# Designing a nanobody against a DUF3630 protein

The target is a DUF3630 domain-containing protein from Chitinophagaceae.

Target sequence: MKPFEYSTFTETVISEDGNLQDFYRLANVLSKTRHVHLMSKEDDAIVVEWHYKYRGDALSLQYSVYNGVTLLYNGKDKKNADKIAGRLRNG

Starting nanobody: EVQLVESGGGQVETGGSLRLSCQASGSTFNVYMVAWFRQRPGKEREFVATIWITTGRTTYGSSVKGRFTISRDNAKSTVYLQMNSLKPEDTAVYYCYAKSLGSSSWGQGTQVTVSS

This is the structural model for those sequences.
């Protein structure tokens, strides 16, 4: 039996009560951010999740009615997650 | 791909307790969030609870907060729903949902029936 294993994702809450319009606004901020490139979009009945690359690392913005807007970062330097989160909160 | 199997459903009297399990298999290393949903007779599927696998952070639907507890055992790729103070309104098929980057999976559901 294989475990749940998540050694590298950083989860950062951007807006606990954010709505879908907030998600699209924040996604637009990401699209205008240097070194951030949109790779794919997912939308199911539960979440809206857009996948980016930031300096080669995986970066995703997720929305759900249950959790608001969350930033997911899978890279070695957690300061990169902090930089992006700061931009999203200020933009 | 992630496969999910729910278990622990059954019939219980009002005020009773049940513990549901959701066991994941396959590509479980990418699962970052697991949730429970339920579908009451004649109703749309509704949110029950969420747990983030990496941090253990939880969120609950208003109708179950204070009565239900979601928890995880990452070594066993298993998420639990402890259901206390059960009411007839909790009668539903309970579904497990797992979210990975780029995909999601649903279990087949387990029936919970709460008798008056």
């Amino acid at each position: 039996m294989k475990p749940f294993e998540y050694s590298t994702f950083t989860e950062t809450v951007i807006s606990e009560d954010g709505n879908l319009q907030d998600f699209y606004r924040l996604a637009n901020v990401l699209s205008k951010t240097r070194h951030v490139h949109l790779m794919s979009k997912e939308d199911d009945a539960i979440v809206v999740e857009w996948h980016y690359k930031y300096r080669g690392d995986a970066l995703s913005l997720q929305y759900s009615v249950y959790n608001g807007v969350t930033l997911l970062y899978n890279g070695k330097d957690k300061k990169n997650a902090d930089k992006i989160a700061g931009r999203l909160r200020n933009g | 791909e992630v496969q999910l199997v729910e278990s622990g459903g059954g019939q219980v009297e009002t005020g009773g307790s049940l513990r549901l399990s959701c066991q994941a298999s396959g590509s479980t290393f990418n699962v970052y969030m697991v949730a429970w949903f339920r579908q009451r007779p004649g109703k749309e599927r509704e949110f029950v609870a969420t747990i983030w696998i990496t941090t253990g952070r939880t969120t609950y639907g208003s109708s179950v907060k204070g009565r239900f507890t979601i928890s995880r055992d990452n070594a066993k790729s298993t998420v639990y729903l402890q259901m206390n103070s059960l009411k007839p309104e909790d009668t539903a098929v309970y579904y497990c949902y797992a979210k990975s980057l780029g995909s999601s999976s649903w279990g087949q559901g387990t029936q919970v029936t709460v008798s008056s």

Every structure and binding outcome here is a computed prediction, not a measurement.

## The CDR1 and CDR2 loops

Binder Asn30 grazes target Glu5, while binder Trp52 rests against target Glu11, Thr70 and Leu72. Does serine in place of Asn30, with tyrosine in place of Trp52, affect binding?

Result: It seems to, as predicted binding improves. Ser30 makes no lasting contact, but Tyr52 hydrogen-bonds to target Gln62 and Asn67. Its hydroxyl may suit this polar patch, though neither substitution is tested alone. This candidate becomes the parent, the design to build on.

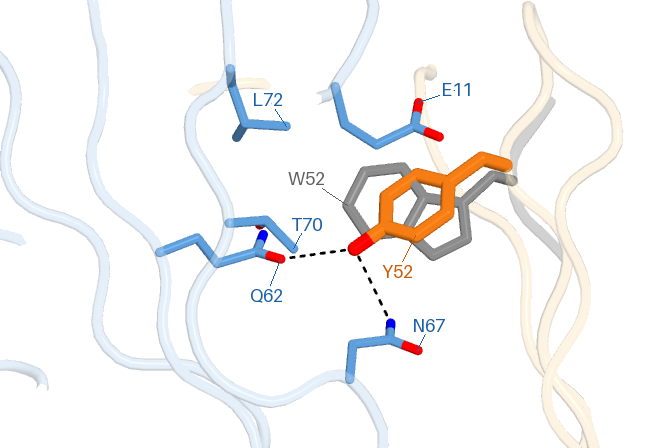
Tyrosine (orange) in place of Trp52 (gray), with target Glu11, Gln62, Asn67, Thr70 and Leu72 (blue). Dashes in these pictures mark polar contacts in a single prediction; the discussion ignores those that don't recur across predictions.

Binder Gly26 brushes target Met1. Is phenylalanine in place of Gly26 a gain, a loss or a wash?

Result: A predicted wash, so the parent stays. The added ring hardly engages Met1 either.

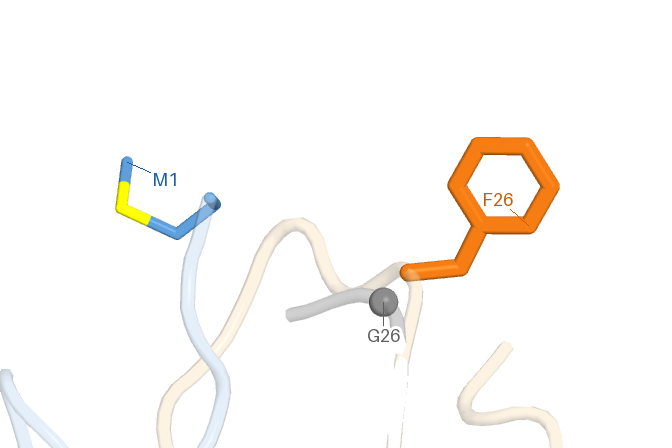
Phenylalanine in place of Gly26, near target Met1.

Binder Thr54 hydrogen-bonds to the target's Phe9 backbone and touches Thr10. Could glycine in place of Thr54 boost affinity?

Result: Yes, a boost is predicted, and Gly54 joins the parent. It only skims target Phe9 and Glu11, while binder Tyr32 gains contact with target Glu49. Glycine's flexibility may let the loop settle better.

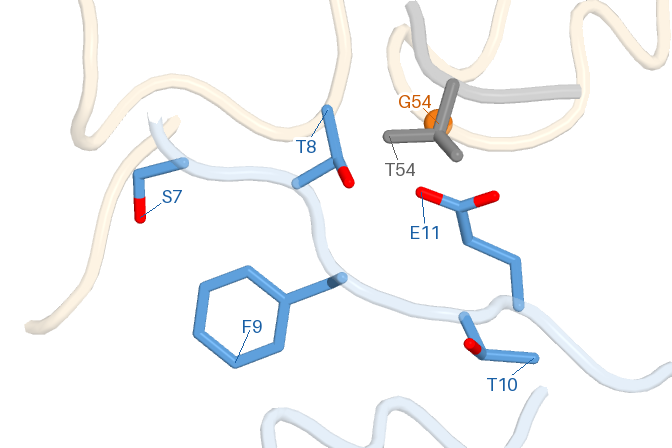
Glycine in place of Thr54, beside target Ser7 through Glu11.

Binder Val34 grazes target Phe4, and binder Tyr52 hydrogen-bonds to target Gln62, Asn67 and Thr70. What happens with alanine in place of Val34 and tryptophan in place of Tyr52?

Result: Predicted binding gets weaker. Ala34 has no stable contact, and Trp52 covers the same patch without the hydrogen bonds. That fits a preference for tyrosine, although alanine may share the blame.

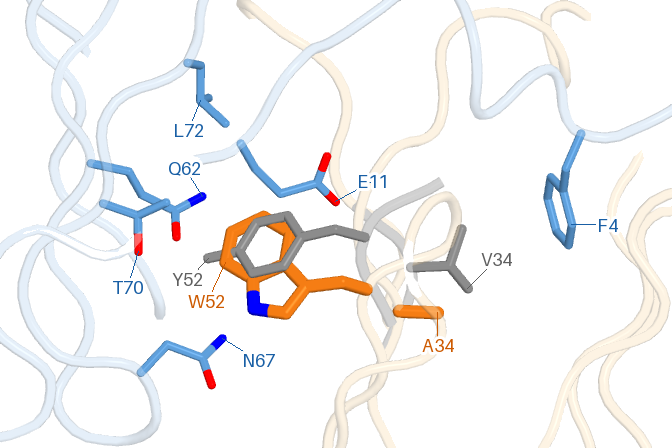
Tryptophan in place of Tyr52 and alanine in place of Val34, with target Phe4, Gln62, Asn67 and Thr70.

Binder Phe29 lies against target Lys2, its backbone bonding to Lys2 and Ser7. How does glutamate in place of Phe29 compare with the parent?

Result: It is expected to underperform. Glu29 touches target Lys2 and Tyr6, but the backbone bonds disappear.

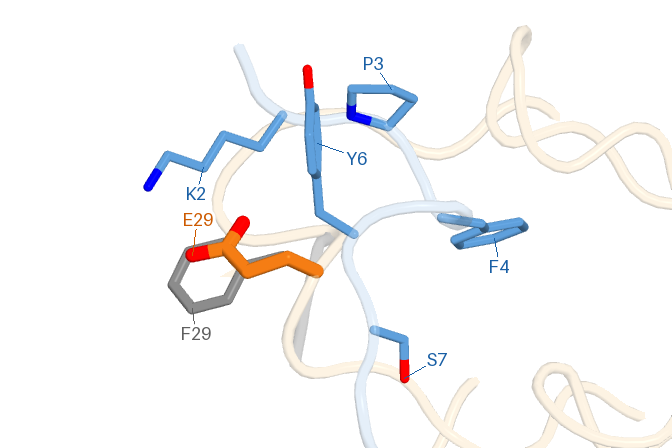
Glutamate in place of Phe29, with target Lys2, Tyr6 and Ser7.

Is binding lost with serine in place of Phe29, at that same contact with target Lys2 and Ser7?

Result: Yes, modelled binding declines. Ser29 scarcely reaches target Phe4 and Ser7. Both replacements lose the backbone bonds, suggesting that the ring positions the loop.

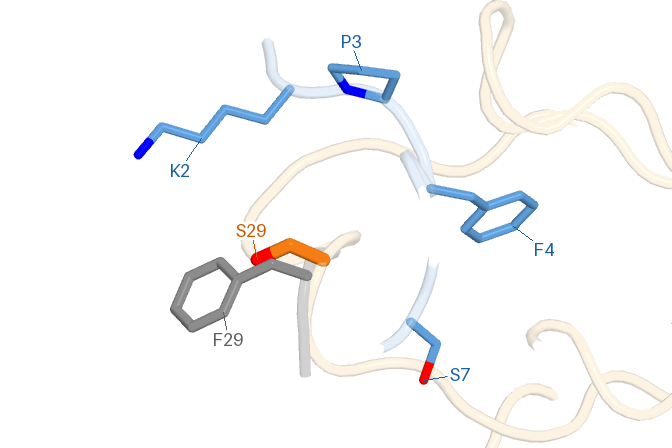
Serine in place of Phe29, with target Lys2, Phe4 and Ser7.

## Around the target's acidic patch

Binder Tyr32 hydrogen-bonds to target Glu49 and touches Phe9 and Leu72; binder Tyr97 bonds to target Asp44 and touches Ile46. Does arginine in place of Tyr32, with tryptophan in place of Tyr97, affect binding?

Result: It doesn't appear to in the prediction, and the parent stays. Arg32 bonds to target Ser60, and Trp97 meets target Ile46 and Val47, perhaps offsetting the lost bonds.

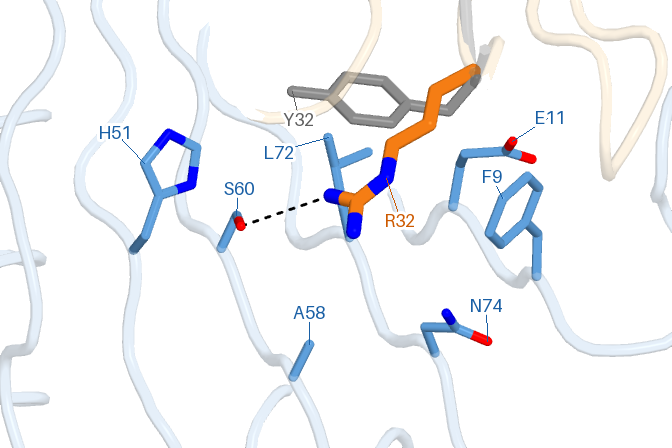
Arginine in place of Tyr32, with target Phe9, Ser60 and Leu72.

Now take phenylalanine in place of Tyr32, the binder's partner for target Glu49. Gain, loss or wash?

Result: A large predicted loss. The ring still meets target Phe9 and Leu72 but cannot hydrogen-bond to Glu49. The hydroxyl seems important when nothing compensates for it.

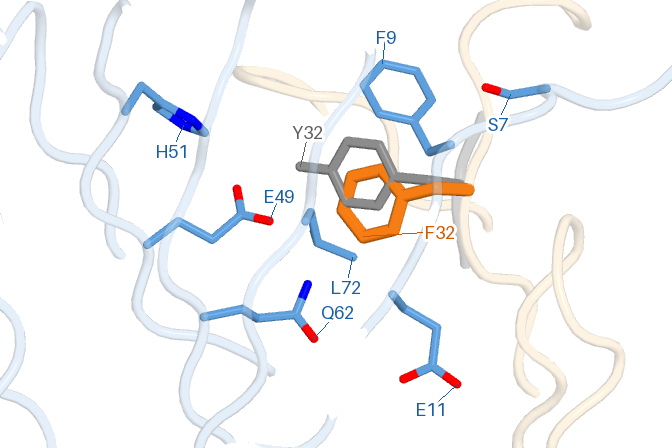
Phenylalanine in place of Tyr32, with target Phe9, Glu49 and Leu72.

Binder Tyr97 bonds to target Asp44, and the binder's Ser103 backbone to target Glu42. Could phenylalanine in place of Tyr97, with glycine in place of Ser103, boost affinity?

Result: No, predicted binding drops sharply. Phe97 still touches target Ile46, but both bonds vanish, along with one from binder Gly102 to Glu42.

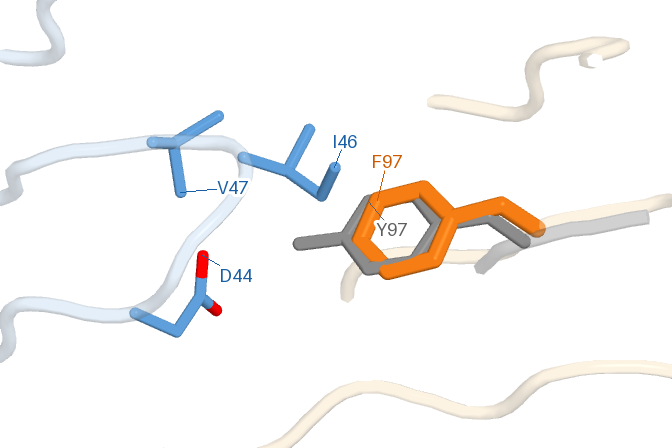
Phenylalanine in place of Tyr97, with target Asp44, Ile46 and Val47.

Binder Gly102 and Ser103 both make backbone bonds to target Glu42. What happens with leucine in place of Gly102 and glycine in place of Ser103?

Result: Predicted binding is roughly unchanged, and neither is kept. Both bonds go at little cost, which points toward Tyr97's missing hydroxyl as the previous candidate's problem.

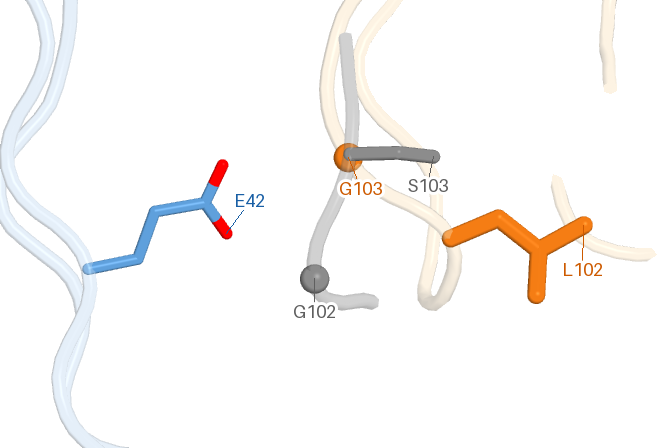
Leucine in place of Gly102 and glycine in place of Ser103, near target Glu42, with the parent overlaid on the new pose.

## CDR2 and CDR3 against the target's strands

Binder Thr50 hydrogen-bonds to target Asn67. How does glycine in place of Thr50 compare with the parent?

Result: It is predicted to underperform. Gly50 has no side chain to reach Asn67, which probably explains the decline.

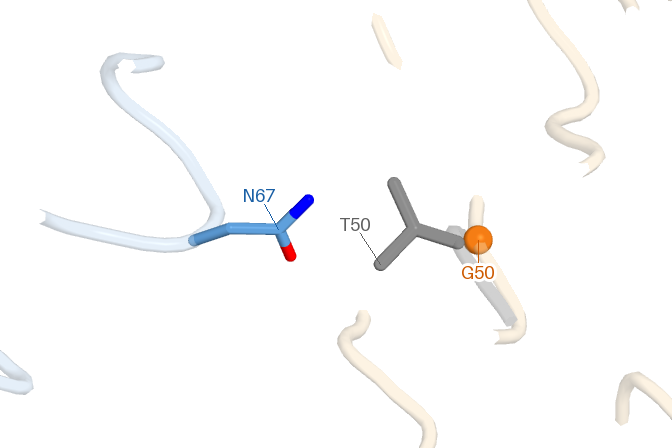
Glycine in place of Thr50, near target Asn67.

Binder Lys99 forms salt bridges with target Glu42 and Glu49 and leans on Val47. Is binding lost with asparagine in place of Lys99?

Result: Yes, computed binding declines steeply. Short, neutral Asn99 makes only glancing contacts, so this acidic patch likely needs lysine's charge and reach.

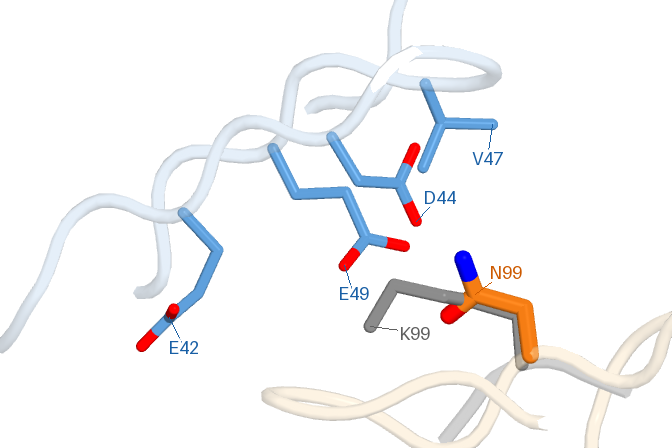
Asparagine in place of Lys99, with target Glu42, Asp44, Val47 and Glu49.

Back at the binder's bond to target Asn67, does glutamine in place of Thr50 affect binding?

Result: It seems to, as predicted binding weakens greatly. Gln50 still bonds to Asn67, but binder Tyr52 no longer nestles against that residue. The longer side chain may disturb its neighbors.

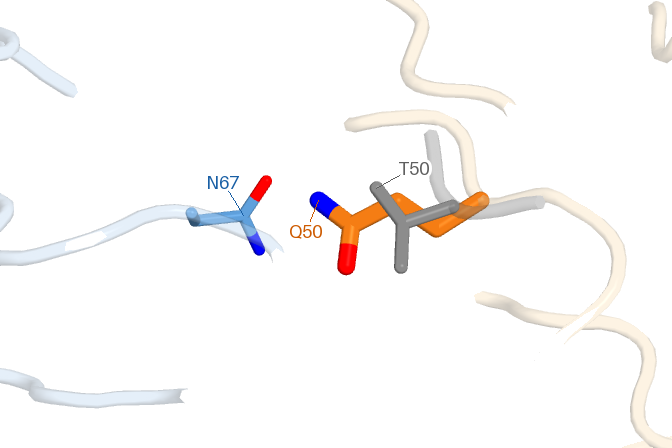
Glutamine in place of Thr50, near target Asn67.

Binder Ser100 only skirts target Glu42 and Glu49. Is glycine in place of Ser100 a gain, a loss or a wash?

Result: A computed wash, and the parent stays. Gly100 is just as peripheral.

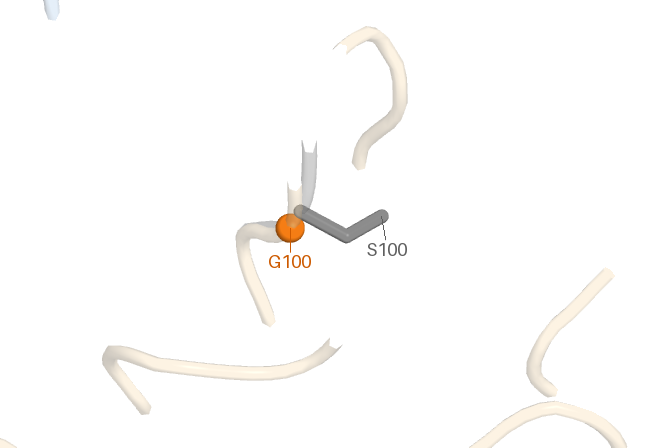
Glycine in place of Ser100, with no target residue close enough to draw.

Binder Ser104 hydrogen-bonds to target Asp44. Could leucine in place of Ser104 boost affinity?

Result: No, it greatly reduces predicted binding. Leu104 presses against Asp44, probably leaving that charge with a greasy neighbor instead of a bonding partner.

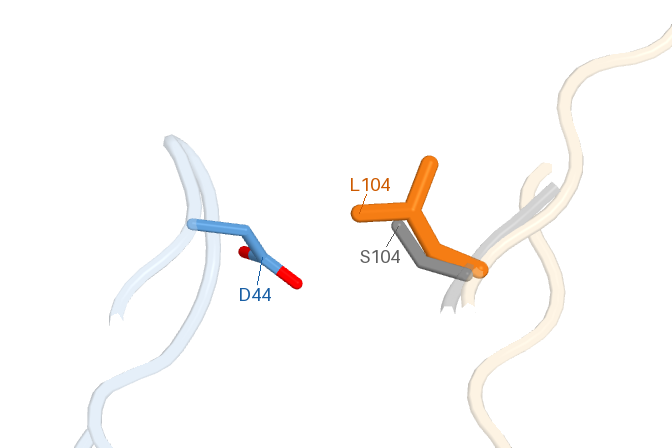
Leucine in place of Ser104, beside target Asp44.

## Across the binding loops

Binder Tyr52 bonds to target Gln62, Asn67 and Thr70, and binder Tyr97 to target Asp44. What happens with asparagine in place of Tyr52 and valine in place of Tyr97?

Result: Modelled binding gets much weaker. Asn52 bonds only to target Glu11, and Val97 keeps only target Ile46. Losing either tyrosine could be responsible.

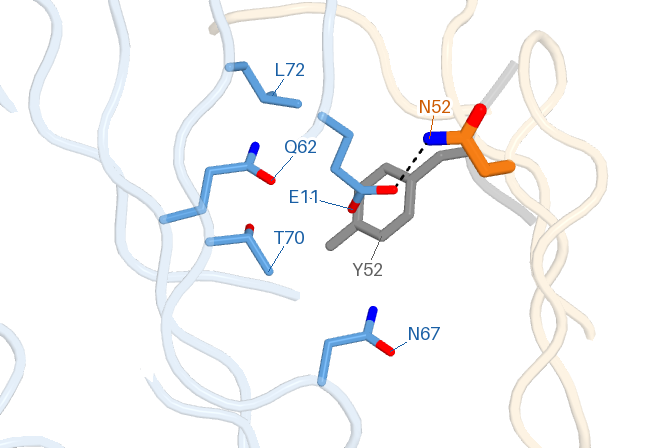
Asparagine in place of Tyr52, with target Glu11, Gln62, Asn67 and Thr70.

Binder Thr28 bonds to the target's Lys2 backbone and touches Phe4; binder Tyr32 bonds to target Glu49. How does asparagine in place of Thr28, with phenylalanine in place of Tyr32, compare with the parent?

Result: It is expected to underperform. Asn28 merely grazes Lys2, and Phe32 again lacks the Glu49 bond. The contacts don't clearly explain why this loss is smaller than with Phe32 alone.

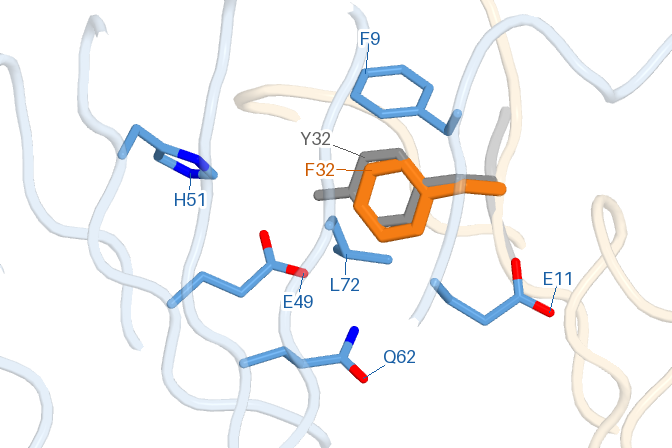
Phenylalanine in place of Tyr32, with target Phe9, Glu49 and Leu72.

Binder Thr55 touches and bonds to target Glu11, while the binder's Ser103 backbone bonds to target Glu42. Is binding lost with serine in place of Thr55 and isoleucine in place of Ser103?

Result: No, a gain is predicted, and both are kept. Ser55 bonds to Glu11 through both side chain and backbone, while Ile103 only brushes Glu42. The extra bond may help, but neither substitution is tested alone.

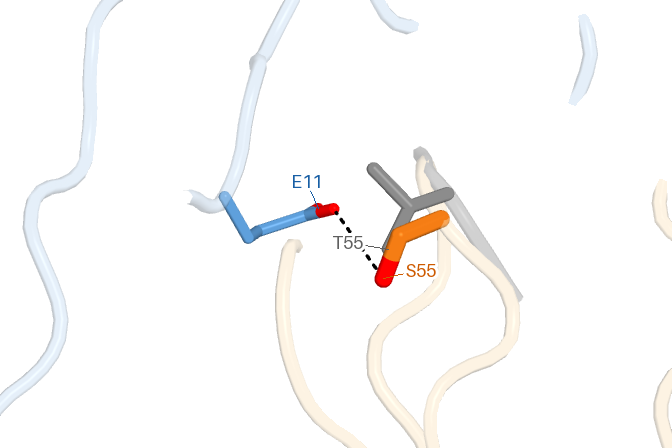
Serine in place of Thr55, beside target Glu11.

## The whole interface

The best design carries Ser30, Tyr52, Gly54, Ser55 and Ile103. Its interface is modelled with confidence, and its predicted binding is far better than the starting nanobody's.

Final sequence: EVQLVESGGGQVETGGSLRLSCQASGSTFSVYMVAWFRQRPGKEREFVATIYIGSGRTTYGSSVKGRFTISRDNAKSTVYLQMNSLKPEDTAVYYCYAKSLGISSWGQGTQVTVSS

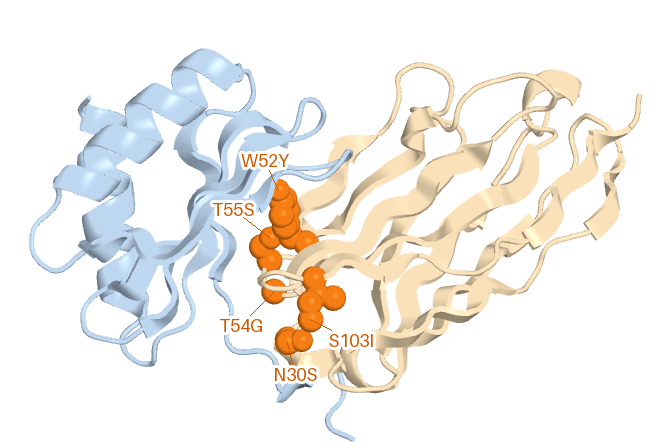
The final complex, with the target pale blue, the binder pale orange and substituted side chains as orange spheres.

At the target's acidic Glu42, Asp44 and Glu49, the predictions favor a long, positive side chain at binder position 99, supported by hydroxyls from Tyr32, Tyr97 and Ser104. Arg32 paired with Trp97 is a tolerated alternative.

Around target Asn67, they favor binder Tyr52 and a compact, polar Thr50, with small residues at 54 and 55 facing target Glu11. Along the target's N-terminus, they favor keeping binder Phe29.

Binder positions 26, 100, 102 and 103 look more forgiving. The predictions argue against neutralizing Lys99, simply stripping the tyrosine hydroxyls, putting leucine at 104, or making position 50 much shorter or longer.